# Fitting a nanobody to a surface of acids and oily patches

How can a binder cover hydrophobic side chains without burying the charges between them? This site on the Bacteriocin-protection, YdeI or OmpD-Associated protein of Pricia antarctica poses that problem: its largely helical surface mixes glutamates with methionine, leucine and proline. All the structures and binding effects here come from prediction, and none from experiment.

Target sequence, possibly a single domain: MIFKVRPGRYTVPNFGHLDTRNEVSDERYLELYENPAFPWIEPTDQKNTLAFLKKQKMSVKRISNLILKAKSPEEIEMLMKLNDSRTLKNLAETRLAAFM

Starting nanobody: QVQLVESGGGLVQPGGSLRLSCAASGSVDHILVNGWYRQAPGKQRELVAHIKAFGSTKYADSVKGRFTISRDNAKNTVYLQMNSLKPEDTAVYYCNEKSWSRVGPGSSSFTIVDSWGQGTQVTVSS

The predicted pose of the binder on its target:
Amino acid sequence: MIFKVRPGRYTVPNFGHLDTRNEVSDERYLELYENPAFPWIEPTDQKNTLAFLKKQKMSVKRISNLILKAKSPEEIEMLMKLNDSRTLKNLAETRLAAFM
Amino acid sequence: QVQLVESGGGLVQPGGSLRLSCAASGSVDHILVNGWYRQAPGKQRELVAHIKAFGSTKYADSVKGRFTISRDNAKNTVYLQMNSLKPEDTAVYYCNEKSWSRVGPGSSSFTIVDSWGQGTQVTVSS
């Protein structure tokens, strides 16, 4: 799969109910991945997740929100392969340094 | 674990150009910043230029517009293109790399590796 979600049953703001025992589409998982109120989701395999995210042609703003939410330096490195704007570079470099 | 080797220094006339290279070997995966520093006789080592993990650059005021830092990730090599050289640019130039690695596979802990090259002499003299 593209995303790994912590097992459970959730009520997620601006999304609805999630029960991880049920099958969920990649598009629905992308909504969770972008949701700042839902931290229990991460890439399963950064190579496959990156390929999926490239197909979404995400805006700088959407990528910026993911960088702000990112939980590891590797995730930031992956996200920066989506776009090379100066705004994203500065944000990602700040976030990366903060992990250290 | 990271070894940095500078090359490209030498003697050049004022107004001339040089290109310094810094080749990195070893465990070079997770770069925070690469930098070029210089130290003239009797002076403190000073930052010349740096390039961060995702390409943001910064230059000392004394070299802006004349020097360009760049990085080729496929070759693990950082460059300093030095144009319009002045006698004041005479110094030993050092490359630096700060990188991170996890303490072990899957660890939540990181180490920062701060590596320096041996230096290369640049002399600008008529």

Each chain is numbered sequentially, without an antibody numbering scheme. Every step alters the working design, the best so far, and is compared with it. Swaps are always in the binder.

## CDR2 and CDR3 across the helices

What does K52->A/W100->Y/S107->F do to the starting design? Predicted affinity is higher, and this becomes the working design. A52 rests against target E93, as the lysine did. Y100 keeps target P73 and E74, gives up target M100 and hydrogen-bonds to E77. F107, replacing a serine with no lasting contact, lies against target P43, D45, Q46, E74, E75 and M78, its backbone bonding to S72.

The pose also shifts: binder V33 and K98 reach target M100 and binder S108 bonds to E42, while binder F54 leaves I76 and E77 and binder S56 lets go of N90. The new ring plausibly helps by covering more surface, but no swap is isolated.

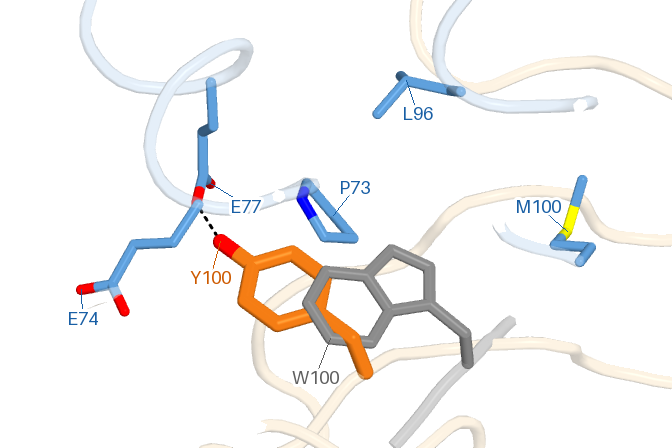
W100->Y beside target P73, E74, E77, L96 and M100, with the old side chain gray, the new one orange and target residues blue. These views use one predicted model apiece and draw its polar contacts as dashes; only those that persist from model to model count as bonds in the text.

How does F107->I/F110->H fare? It is strongly disfavored by the calculation and is dropped. The model cannot place the variant reliably. Besides shrinking F107, the pair puts a polar ring where F110 meets target S72, P73 and F99, so lost hydrophobic contact is a likely cost.

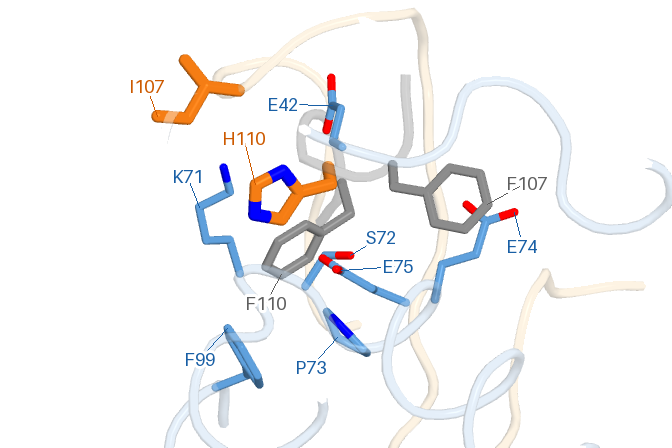
F107->I/F110->H laid onto the earlier pose, near target S72, P73, E74, E75 and F99.

What about F54->I/G55->R in CDR2? It badly underperforms in silico. F54 spans target M80, K89, A92, E93 and L96, whereas isoleucine reaches only M80 and E93. The backbone hydrogen bonds from binder positions 54, 55 and 56 to E93 all disappear, and the arginine finds no regular partner. The loop appears to lose its seat on the helix.

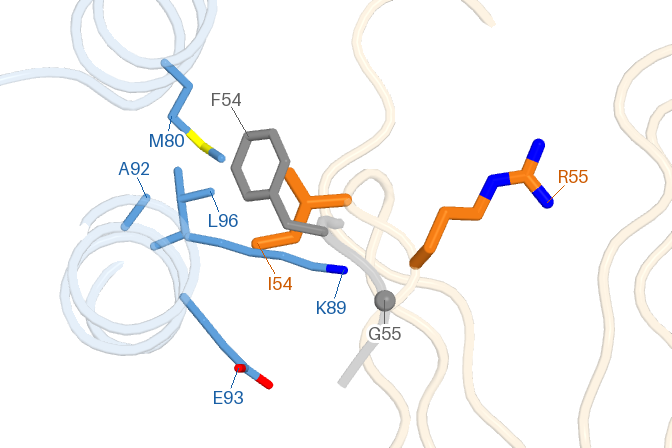
F54->I/G55->R with target M80, K89, A92, E93 and L96.

Where does A52->G/Y100->W/F107->P lead? Predicted affinity is much lower. Tryptophan keeps the tyrosine's contacts, including the bond to target E77. G52 only grazes target E93, although binder A53 gains a backbone bond there. P107 merely brushes target E42, K71 and S72, and binder S108 loses E42. The contacts point mainly toward the missing phenylalanine, without proving it responsible.

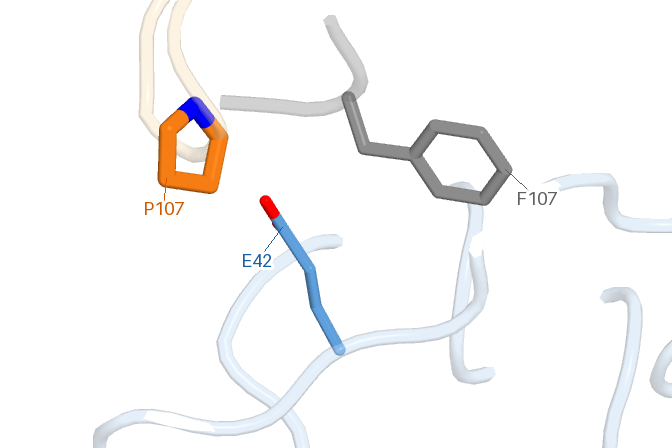
F107->P near target E42, with the old binder laid onto the new pose.

## The polar contacts at target E93 and E74

What happens with S56->H/R102->Y? The calculation heavily disfavors it and gives no dependable complex. In the working design, S56 hydrogen-bonds to target R86 and E93, and R102 forms a salt bridge with target E74. Tyrosine cannot supply that positive charge, which may explain part of the loss.

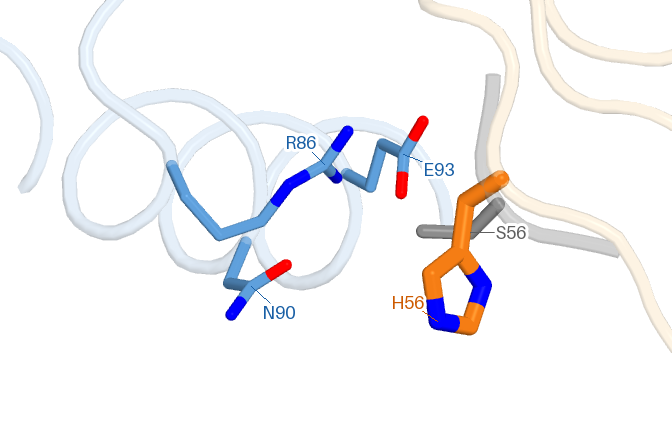
S56->H laid onto the earlier pose, among target R86, N90 and E93.

And G55->Y/S56->K/R102->A? Predicted affinity is far lower, with the binding position unresolved. The bridge to target E74 is again removed, and lysine would bring a positive charge near target R86 and K89. Glycine also allows backbone angles that tyrosine resists, which could matter for its bond to target E93.

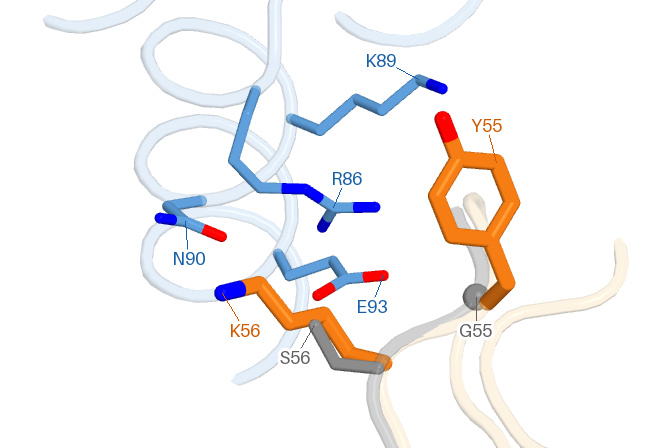
G55->Y/S56->K laid onto the earlier pose, near target R86, K89, N90 and E93.

## The aromatic side chains and their neighbors

How does the site respond to F54->W/R102->L/F107->Y? The variant underperforms severely in silico, with no trustworthy placement. Both rings grow, beside target M80 and P43 respectively, while leucine removes the charge facing target E74. Crowding and the lost salt bridge are both possible causes.

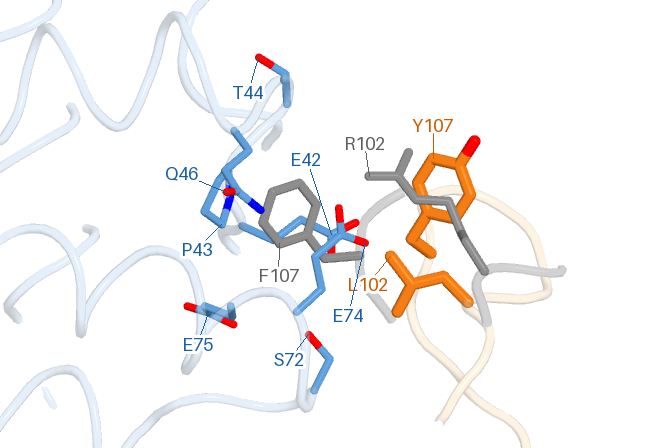
R102->L/F107->Y laid onto the earlier pose, near target E42, P43, Q46, E74 and E75.

What comes of H30->R/F54->M/F110->V? Predicted affinity is much lower, and the docking is uncertain. H30 only skims target E77, so it has little contact to lose. The other swaps remove flat rings from around target A92 and P73, surfaces that flexible methionine and short valine may cover less well.

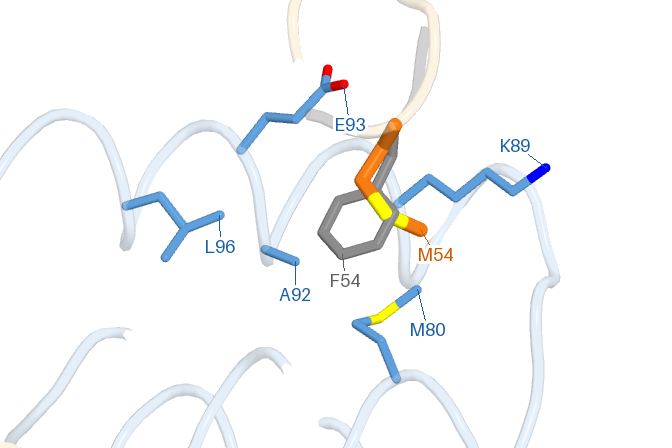
F54->M laid onto the earlier pose, among target M80, K89, A92, E93 and L96.

What if CDR3 takes Y100->G/F107->Y/S108->A? This is strongly disfavored by the calculation, which settles on no clear pose. Glycine removes the ring over target P73 and its bond to E77, and alanine lacks the hydroxyl that bonds to target E42. With those losses alongside it, Y107 cannot be judged separately.

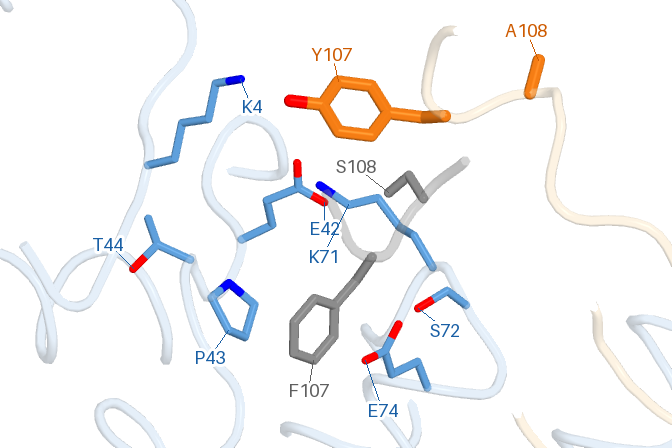
F107->Y/S108->A laid onto the earlier pose, near target E42, P43, K71, S72 and E74.

How about F54->Q/K98->M? It falls far behind in silico, and its position on the target is unreliable. Glutamine puts a polar amide where the ring meets target M80, A92 and L96, probably a poor match. Methionine could in principle keep the lysine's contact with target M100, but no dependable structure shows this.

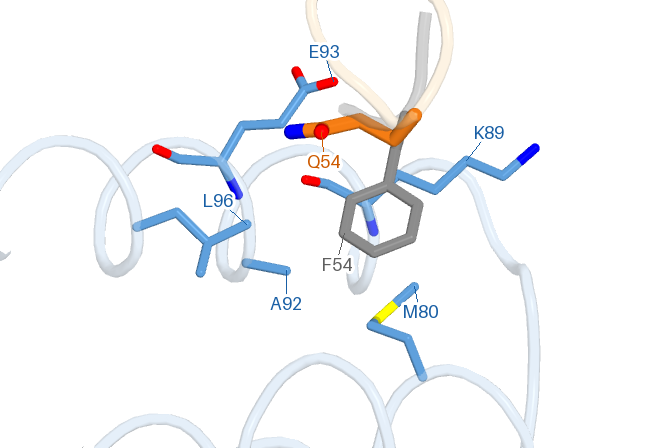
F54->Q laid onto the earlier pose, facing target M80, K89, A92, E93 and L96.

What does A52->K/S56->Y change? Predicted affinity is about level, so the working design stays. K52 touches target E93, as alanine does. Y56 trades the serine's bonds to target R86 and E93 for contact along K89, N90 and E93 and a hydrogen bond to N90. Binder A53 gains a backbone bond to E93 as binder G55 loses one. The exchanges seem to cancel, and position 56 evidently has room for a ring.

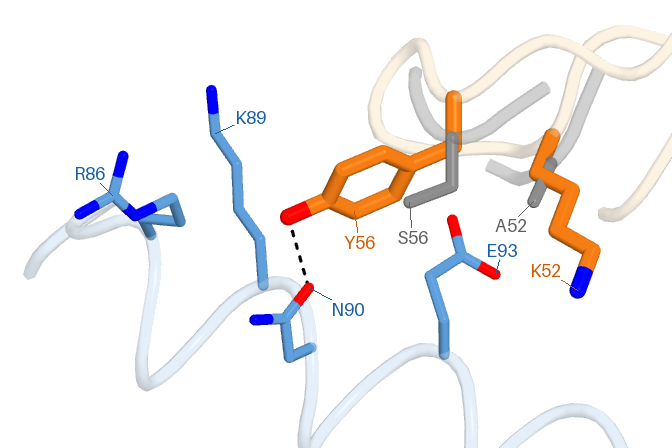
A52->K/S56->Y with target R86, K89, N90 and E93.

Where does L32->K/F54->L/Y100->R land? Predicted affinity is far lower, and no convincing complex emerges. Lysine puts a charge where L32 meets target L96 and M100, while the other swaps remove the rings beside target M80 and P73. Positive charge near glutamates apparently does not make up for those losses.

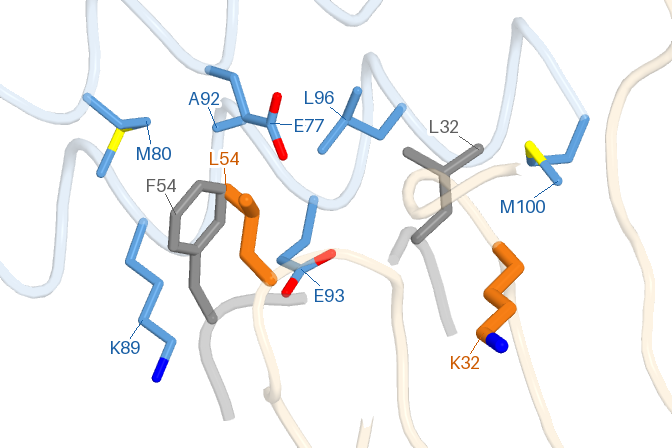
L32->K/F54->L in a close-up with target E77, M80, K89, A92, E93, L96 and M100.

## CDR1 and the loop margins

What is the effect of I31->P/S101->R? It outperforms in silico and becomes the working design. Neither original residue holds a contact with the target. Afterward P31 just brushes target E77 and R101 still has no partner, so the contacts do not explain the gain. A stiffer CDR1 or general attraction to the acidic surface is conceivable.

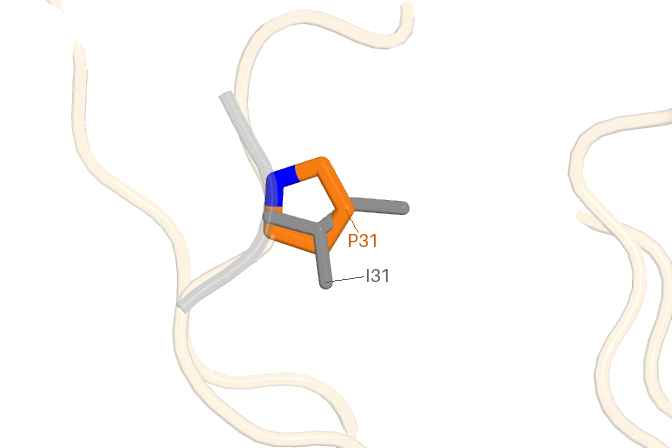
I31->P, with no target residue close enough to be drawn.

What follows from D29->S/F54->Y/G106->S? The calculation favors it, and all three swaps are carried forward. S106 hydrogen-bonds to target E42, which glycine only grazed. Y54 keeps target M80, K89, A92 and E93, including the backbone bond, but loses L96, and binder F107 slips off target M78. Position 29 stays out of contact but sheds a negative charge. The new bond and reduced repulsion may help, though the credit cannot be divided.

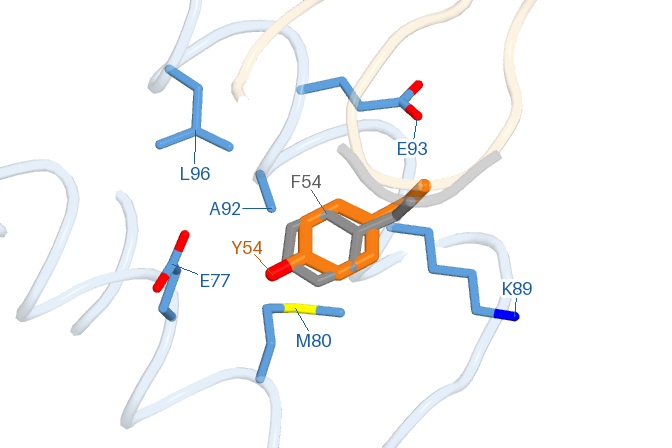
F54->Y with target E77, M80, K89, A92, E93 and L96.

## CDR3 beside target E42, E74 and E75

How does A52->P/R102->S/F107->D turn out? It is heavily disfavored by the calculation, with no secure docking. Proline constrains the backbone beside target E93, serine gives up the salt bridge to target E74, and aspartate would set a negative charge among the target's acids. Any of these could contribute.

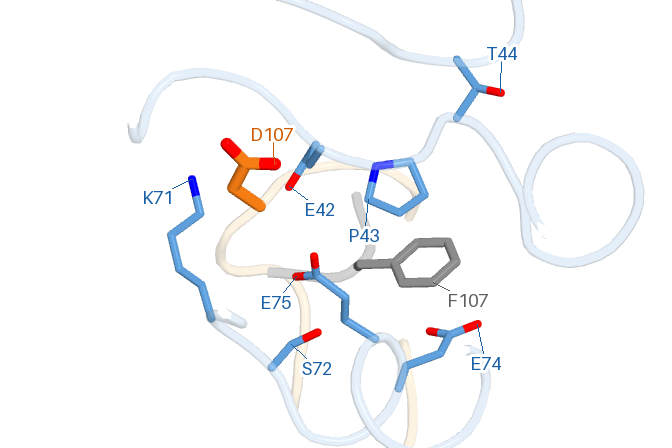
F107->D laid onto the earlier pose, near target E42, P43, E74 and E75.

And what of F107->E/S108->M? Predicted affinity is lower, and the swaps are not kept. E107 retains some of the ring's contacts and hydrogen-bonds to target Q46, but its charge sits close to target E42, E74 and E75. M108 leans on target K71 in place of the serine's bond to E42. Repulsion and that lost bond probably outweigh the new contacts.

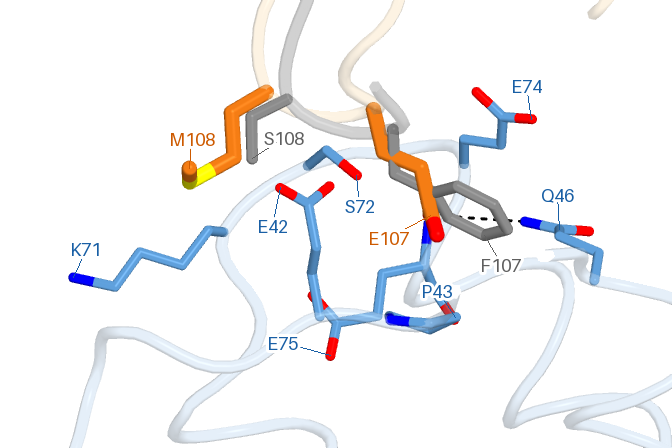
F107->E/S108->M with target E42, P43, Q46, K71, E74 and E75.

## The interface as a whole

The best design carries D29->S/I31->P/K52->A/F54->Y/W100->Y/S101->R/G106->S/S107->F. Its predicted affinity is far higher than the starting design's, and its interface is modelled with confidence.

Final sequence: QVQLVESGGGLVQPGGSLRLSCAASGSVSHPLVNGWYRQAPGKQRELVAHIAAYGSTKYADSVKGRFTISRDNAKNTVYLQMNSLKPEDTAVYYCNEKSYRRVGPSFSSFTIVDSWGQGTQVTVSS

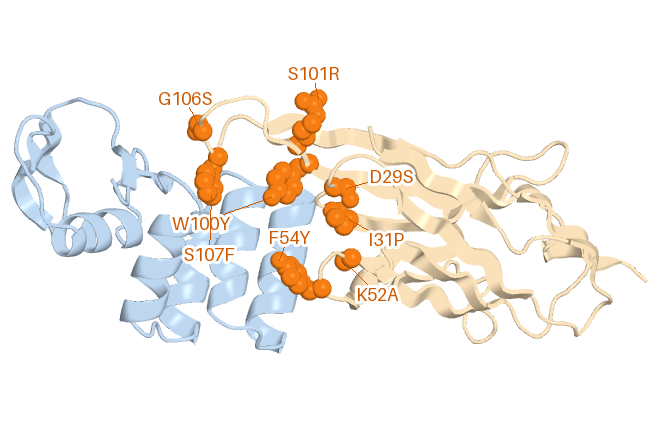
The final complex, with the target pale blue, the binder pale orange and side chains that differ from the start as orange spheres.

So what does this target want? The predictions favor aromatic rings bordered by polar partners for its glutamates, although grouped swaps leave each individual preference an inference.

In CDR2, they favor tyrosine or phenylalanine at binder position 54, against target M80, K89 and A92, with the backbone of Y54, G55 and S56 bonding to target E93. Positions 52 and 56 allow some variety.

In CDR3, they favor F107 beside target P43 and E75, F110 against target P73 and F99, and a hydrogen-bonding ring such as Y100 facing target E77. Binder R102 supplies the positive charge for target E74, and serines at 106 and 108 offer hydroxyls to target E42. Binder L32, V33, K98 and I112 cover target M100.

The predictions argue against replacing the rings with nonaromatic side chains, removing the charge at binder position 102, putting bulk at 55, or placing an acid at 107 among the target's glutamates.